# Fitting a helical minibinder to a DUF2203 protein

A site built from strands and loops confronts a helical binder with an irregular mix of side chains and exposed backbone. Covering it displaces water, which pays off only if the binder offers suitable chemistry in return. Here the target is a DUF2203 domain-containing protein from Actinomycetes, and its partner is a 77-residue minibinder.

Target sequence: MERIFTLDEARALLPAVMREAAELIAARADLAEIDFERRTGGRSELGGLPELKGLQARIEEILSGWSEQGIEVKGIAPVLVDFPSLLDGVSVRLCWIEGERELGWYHRTELGFAGRRPL

Starting binder: GDEEAYAILFALFTAMDLLDKMFKKAKKEGKKPKISAEEAEKILLKIIEPLKDFPDYKFLKKRVFALKEVLEEYENN

The predicted pose of the binder on its target:
Amino acid sequence: MERIFTLDEARALLPAVMREAAELIAARADLAEIDFERRTGGRSELGGLPELKGLQARIEEILSGWSEQGIEVKGIAPVLVDFPSLLDGVSVRLCWIEGERELGWYHRTELGFAGRRPL
Amino acid sequence: GDEEAYAILFALFTAMDLLDKMFKKAKKEGKKPKISAEEAEKILLKIIEPLKDFPDYKFLKKRVFALKEVLEEYENN
Repeated sequence: MERIFTLDEARALLPAVMREAAELIAARADLAEIDFERRTGGRSELGGLPELKGLQARIEEILSGWSEQGIEVKGIAPVLVDFPSLLDGVSVRLCWIEGERELGWYHRTELGFAGRRPL
Repeated sequence: GDEEAYAILFALFTAMDLLDKMFKKAKKEGKKPKISAEEAEKILLKIIEPLKDFPDYKFLKKRVFALKEVLEEYENN
């Protein structure tokens, strides 16, 4: 069963989500560098396959934690998370994309990111 | 729909991550990056061009410009 968040509940969780997203973003960037240097025959100062697998595991751990709380992840580049919610009886997603300073947007559940409206 | 837009966003943010790291590394090593900040901006703008009619296009252009300014700072040291 899908968890339904109030706006207040989602906003209360957002600081932790933003902090975890920053860690995920740093890991994402390190993965891209390792992968790019491997593909071009270079040597990454960040290491090789064991370091790559550790970064992947950390990202998966963060994603699992969000999923267990009922937070939906639409992607990790950019990090886009949705909190299932109801506004005036209508099923919506309260949404946050990396770089936004607050939870200030939503879209109807049947519409996607392109249908975002301000709260 | 959303899947196509999201693939473009993925390409943009991955490219931005790589460019930031490349310019930082070049600066740390006292070397010039392989491309200029201006060339980097052009590449990133080409990536997002298919989204020009989406509501968030102006936001994406602002993110690209913000990165370009950071890359210019790396070049000038």

All structures, and all effects of mutations on binding, are computed rather than measured. The starting design, which cannot be placed on the target with confidence, is initially the best design so far.

## D2A+D17W

With the starting design as the baseline, D2A+D17W lowers predicted affinity. Two acids on binder helix 1 give way to a methyl group and a bulky indole. Neither design has a reliable pose, so contacts cannot explain the loss, and the start is retained.

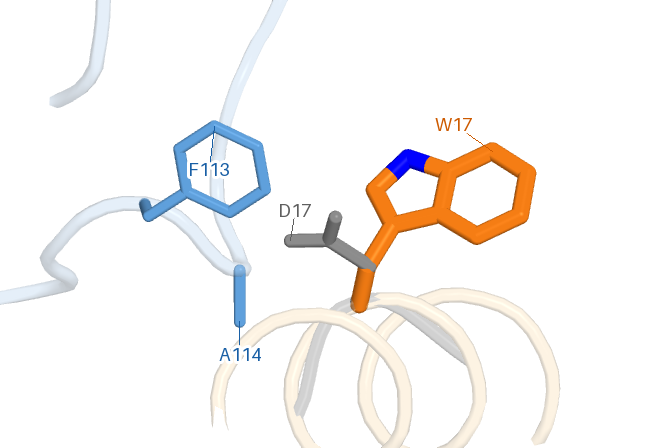
D17W near target F113 and A114, with the old binder laid onto the new pose, the old side chain gray, the new one orange and target residues blue. Here and below, any dashes link polar atoms that lie close in one sampled model; a bond that most other predictions lack is treated as absent in the text.

## D2S+E29S

The D2S+E29S variant is predicted to bind about as well as the start. Replacing two helix 1 acids with small neutral side chains leaves the binding mode unresolved, and neither serine is kept.

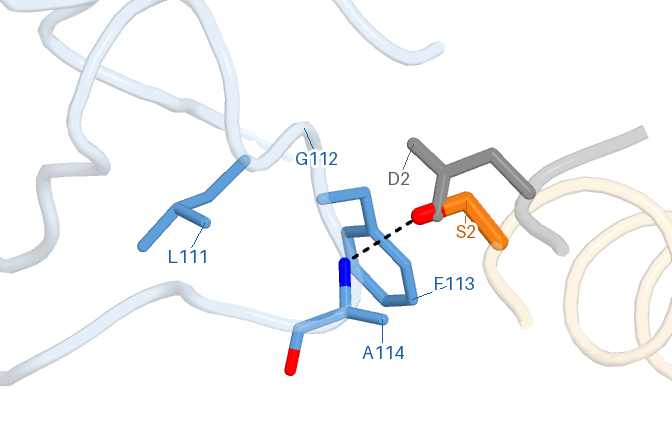
D2S with target L111, G112, F113 and A114.

## K25I

For K25I, the model expects binding to hold. A branched hydrocarbon replaces a flexible cation on helix 1, but the binder's placement stays uncertain, and the start remains the best design so far.

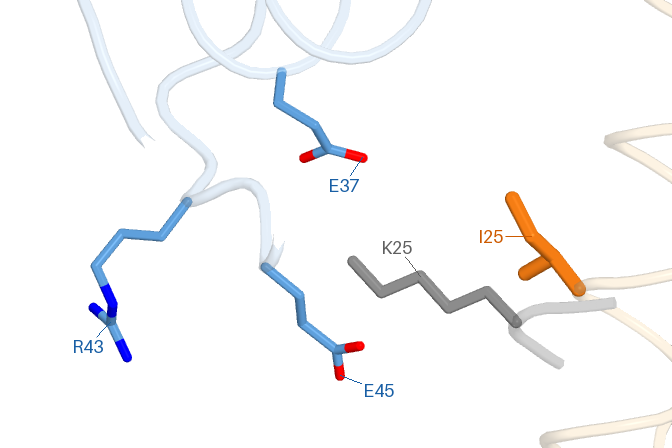
K25I with target E37, R43 and E45.

## D2L+D56E

D2L+D56E is expected to lower affinity. It makes the beginning of helix 1 greasier and lengthens an acid on helix 3 by a methylene. There is no trustworthy interface from which to read a cause, and the pair is dropped.

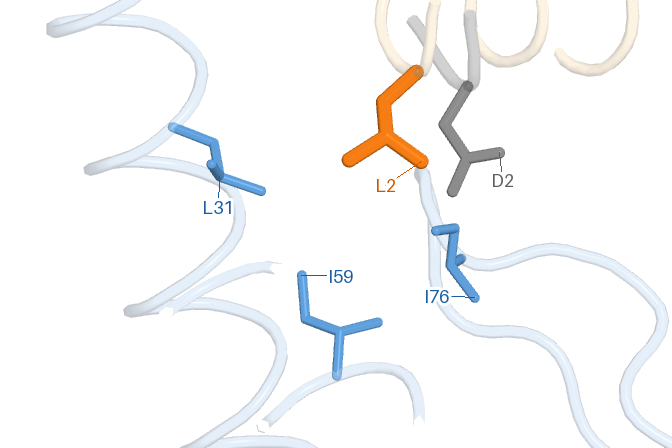
D2L with target L31, I59 and I76, the old binder superposed on the new pose.

## F54I+F59T

Relative to the start, F54I+F59T raises predicted affinity, and the binder now takes up a defined position. Its I54, in a loop, rests against target A114, while T59 on helix 3 only grazes target W105.

Isoleucine is a reasonable partner for an alanine methyl, and removing the ring at binder position 59 may let helix 3 settle against the target. The mutations arrive together, however, so neither can claim the gain. This variant becomes the best design so far.

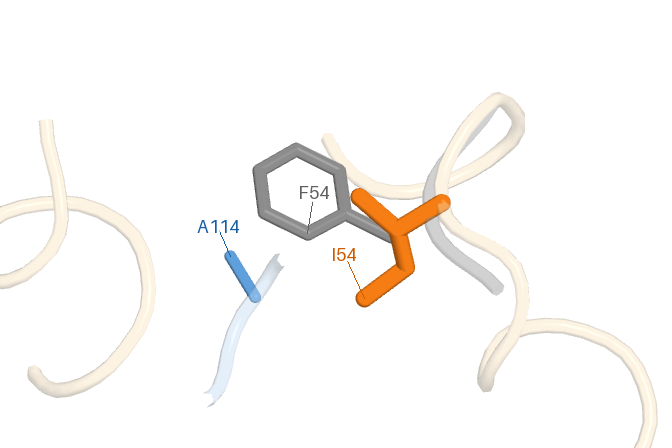
F54I beside target A114, the old binder superposed on the new pose.

## F13M+I54Q

Set against that new baseline, F13M+I54Q is a far weaker binder in the prediction. Binder F13 on helix 1 lies against target P78 and E98, and aromatic rings generally pair well with proline. Methionine gives up that flat face, while glutamine brings a polar amide to the spot beside target A114. Either could explain why the pose becomes uncertain, and both are discarded.

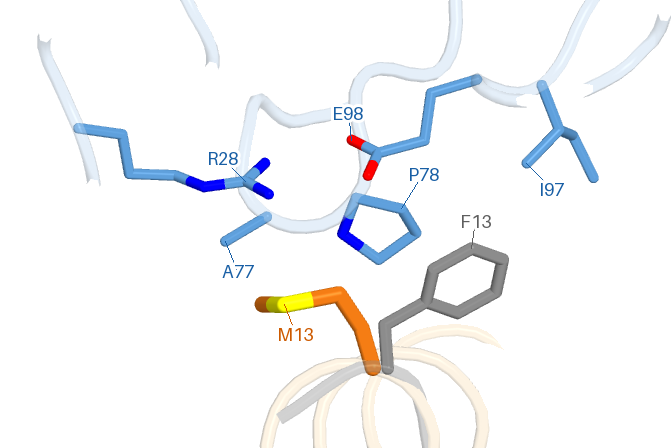
F13M with target A77, P78 and E98, the variant superposed on the earlier pose.

## F13I+T59M

For F13I+T59M, the model expects binding to fall sharply. The ring against target P78 and E98 is again removed, and a longer side chain replaces the threonine near target W105. No dependable pose survives, and the variant is set aside. Both F13 replacements suggest that the ring matters, although neither tests it alone.

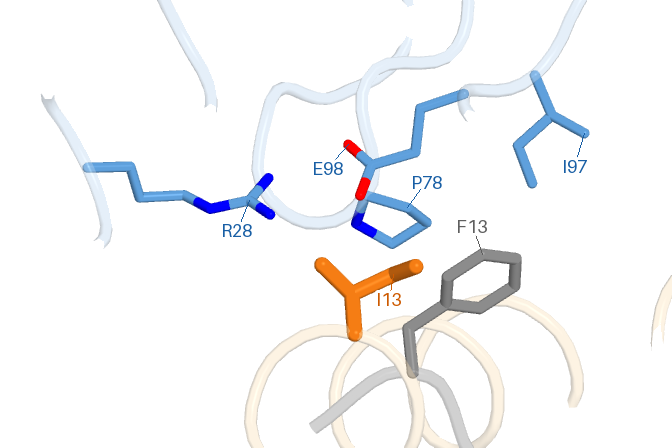
F13I with target R28, P78, I97 and E98.

## A5K

A5K is expected to lower affinity greatly. Binder A5, on helix 1, sits against the ring of target F113, and with lysine there the model cannot settle on a placement. The likely reason is that a space suited to a methyl cannot take a long, charged chain. Alanine stays.

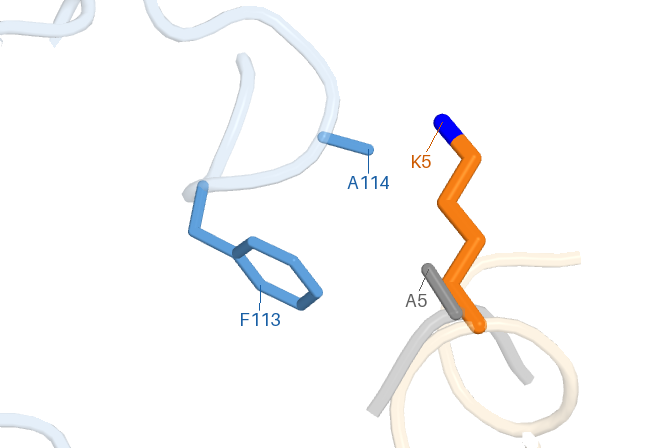
A5K with target F113 and A114, the variant superposed on the earlier pose.

## D56L

Compared with the best design so far, D56L raises predicted affinity. The aspartate on helix 3 has mixed surroundings: it touches target W105 and forms a salt bridge with R116, but also lies near the like charge of target E100. Leucine instead packs against target F113 and A114.

Elsewhere, binder D2 and R63 lose their salt bridges to target K74 and E100, respectively, and R63 comes to rest on target G99. Nonpolar burial and relief of repulsion apparently outweigh the lost ion pairs. D56L is carried forward with F54I+F59T.

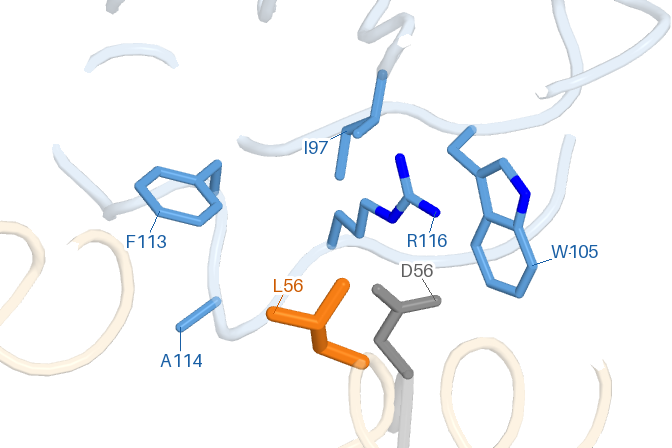
D56L with target W105, F113, A114 and R116.

## F10K

The F10K variant is predicted to be a weaker binder than the design carrying D56L. On helix 1, lysine touches target A77 just as phenylalanine does. Binder K21 gains a salt bridge to target D30 and contact with E33, and binder D2 gains a hydrogen bond to the target's A114 backbone, while binder R63 leaves target G99.

The added contacts do not account for a loss. Partly burying a charge beside target A77 may be the cost, and F10 is retained.

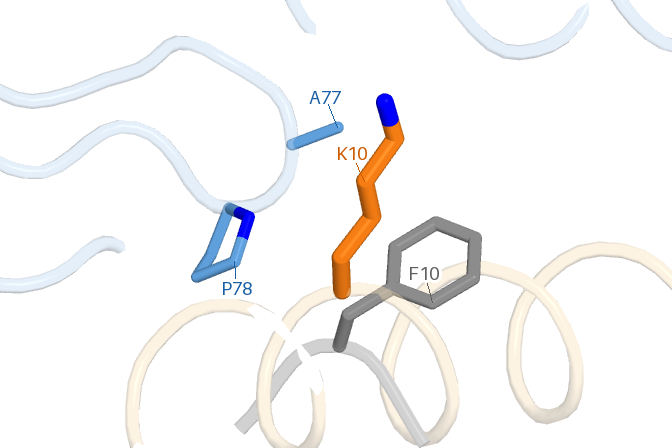
F10K with target A77 and P78.

## D2H+L9R

For D2H+L9R, the model expects a steep fall in binding. In helix 1, D2 lies against target G112 and F113 and hydrogen-bonds to the F113 backbone, while L9 spans target P78 and F113. Histidine may not reproduce that bond, and arginine would put charge between nonpolar rings. The variant has no reliable pose and is dropped, with the blame unassigned.

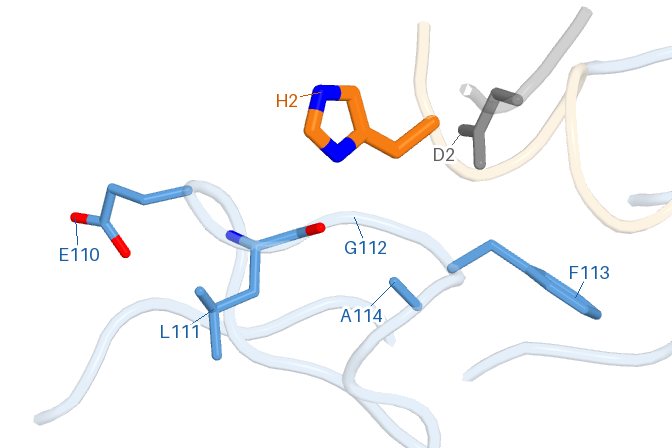
D2H with target residues E110 through A114.

## F10T

F10T is expected to leave affinity roughly intact. Threonine keeps the contact with target A77 and adds a hydrogen bond to its backbone, and binder D2 gains one to the backbone of target A114. These polar interactions plausibly make up for the lost ring. With no clear advantage, the mutation is not adopted.

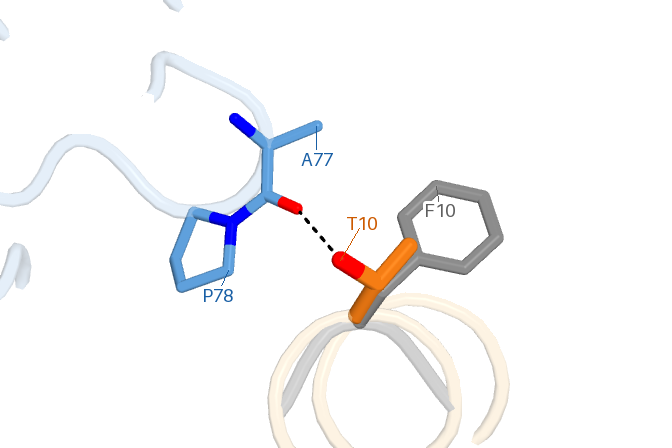
F10T with target A77 and P78.

## F10V

Against the best design so far, F10V lowers predicted affinity. Valine only brushes target A77 and P78, and binder Y6 loses its packing against A77. Valine has nearly the shape of threonine but no hydroxyl, which suggests that a small residue here needs a hydrogen bond to compensate for its short reach. Phenylalanine stays.

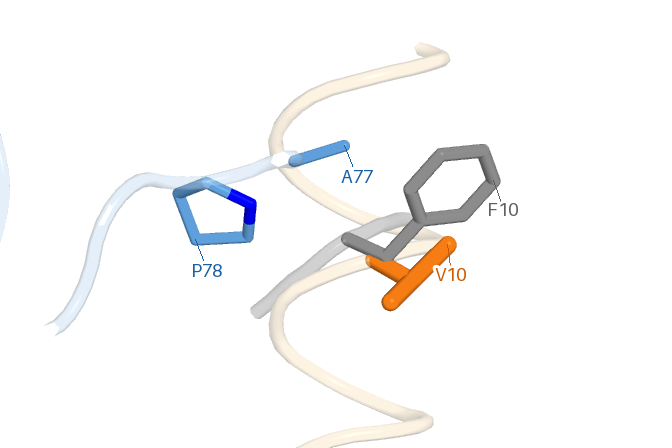
F10V with target A77 and P78.

## R63L

The R63L variant is modelled as a much weaker binder. From helix 3, R63 hydrogen-bonds to the backbone of target E98 and lies over G99. Leucine is shorter and has no side-chain donor, which probably explains why the pose is no longer well defined. Arginine is kept.

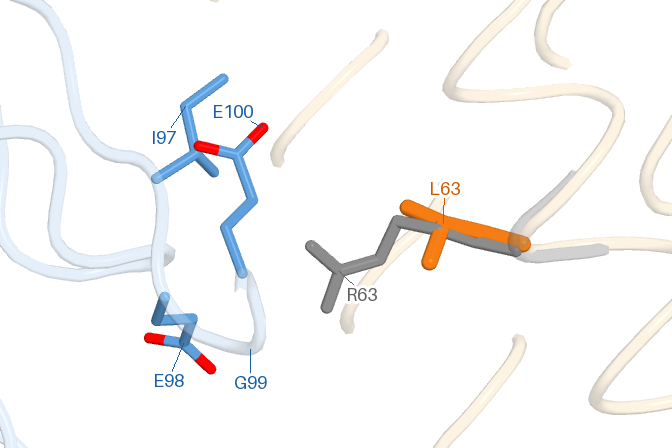
R63L with target I97 through E100, the variant superposed on the earlier pose.

## L9V+R63Q

For L9V+R63Q, the model expects binding to drop a long way. Valine shortens the side chain that spans target P78 and F113. Glutamine can donate hydrogen bonds, but it lacks arginine's charge and may not reach the target's E98 backbone. The placement becomes uncertain, the two effects cannot be separated, and neither mutation is retained.

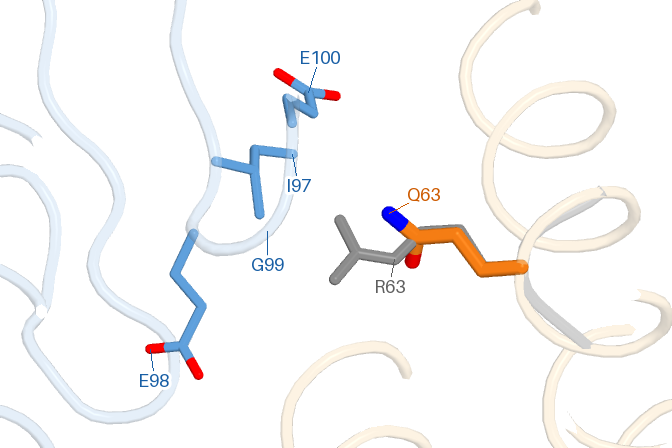
R63Q with target I97 through E100, the variant superposed on the earlier pose.

## Y6D+L56I

Y6D+L56I is expected to lower affinity. Binder Y6, on helix 1, nestles among target G75, A77, P78, L80 and F113 and hydrogen-bonds to the backbone of I76, A77 and P78. Aspartate makes no persistent contact, and binder I56 touches target F113 but not A114.

The whole binder shifts. Its F13, D17 and L18 meet target A77, A29 and E33, respectively, while its D2 lets go of target G112 and F113. Losing the tyrosine is a plausible cause, though this pair does not isolate it. The variant is dropped.

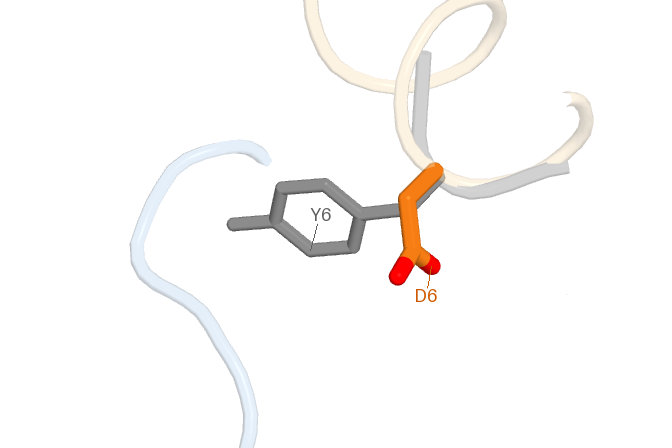
Y6D, the old binder superposed on the new pose, with no target residue near enough to draw.

## Y6F

With the same baseline, Y6F lowers predicted affinity dramatically. Only a hydroxyl is removed, yet the hydrogen bonds to the target's I76 to P78 backbone vanish. The ring keeps target L80 and F113 but trades G75, A77 and P78 for K74.

Binder F10 gains a main-chain hydrogen bond with target A77, and binder F13 and D17 reach target A77 and A29. Meanwhile, binder D2 and R63 lose their packing on target G112 and G99. The hydroxyl seems to hold the ring in register with the loop, so tyrosine stays. The contacts do not explain why this mutation costs more than Y6D+L56I.

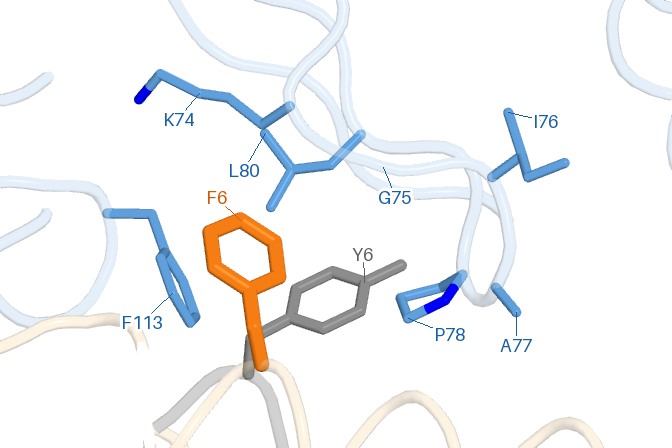
Y6F with target K74 through P78, L80 and F113.

## I54F+L56I

The I54F+L56I variant is predicted to be a stronger binder than the best design so far. In the binder loop, phenylalanine preserves the contact with target A114. On helix 3, I56 keeps target F113 and A114, adds R116 and forms a main-chain hydrogen bond with A114. Binder D2 also recovers its salt bridge to target K74.

Isoleucine's branching may seat the two backbones more favorably, but the larger ring at position 54 could contribute too. Both mutations are kept.

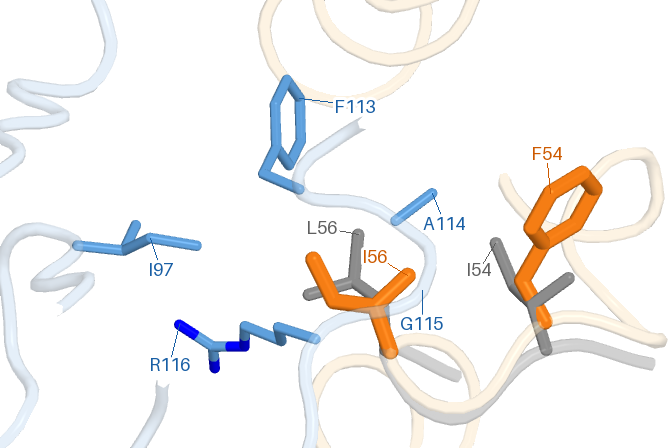
I54F+L56I with target I97 and F113 through R116.

## The final design

This last variant is the best overall, and is predicted to bind far more strongly than the start.

Final binder: GDEEAYAILFALFTAMDLLDKMFKKAKKEGKKPKISAEEAEKILLKIIEPLKDFPIYKTLKKRVFALKEVLEEYENN

Because position 54 returns to phenylalanine, the net change is just D56I+F59T, both on helix 3. The predicted gain over the start therefore does not require F54I.

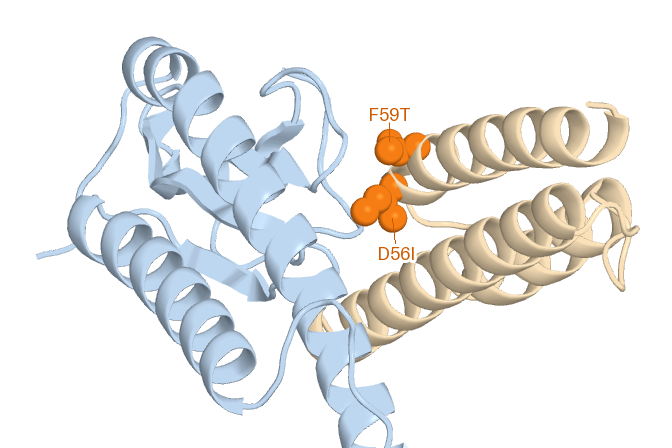
The final complex, with the target pale blue, the binder pale orange and side chains that differ from the start as orange spheres.

## What this target wants from a binder

The predictions favor nonpolar packing around target P78, F113 and A114, combined with hydrogen bonds to the target's backbone. On binder helix 1, that means tyrosine at 6, complete with its hydroxyl, and a small residue at 5. Binder D2, L9 and F13 also carry the interface, although they are only ever changed alongside other positions. Position 10 accepts phenylalanine or threonine.

Further along the binder, F54 and P55 cover target A114 and G115. The models prefer a branched hydrophobe at 56 and arginine at 63, which in the final complex bonds to the backbone of target I97 and E98. Threonine at 59 accompanies every improvement, but its own contribution is untested.

The predictions disfavor lysine at binder positions 5 and 10, valine at 10, an acid at 56 near target E100, and replacements that remove the side-chain hydrogen bonds of Y6 or R63. Extra salt bridges alone are a poor guide to predicted affinity at this site.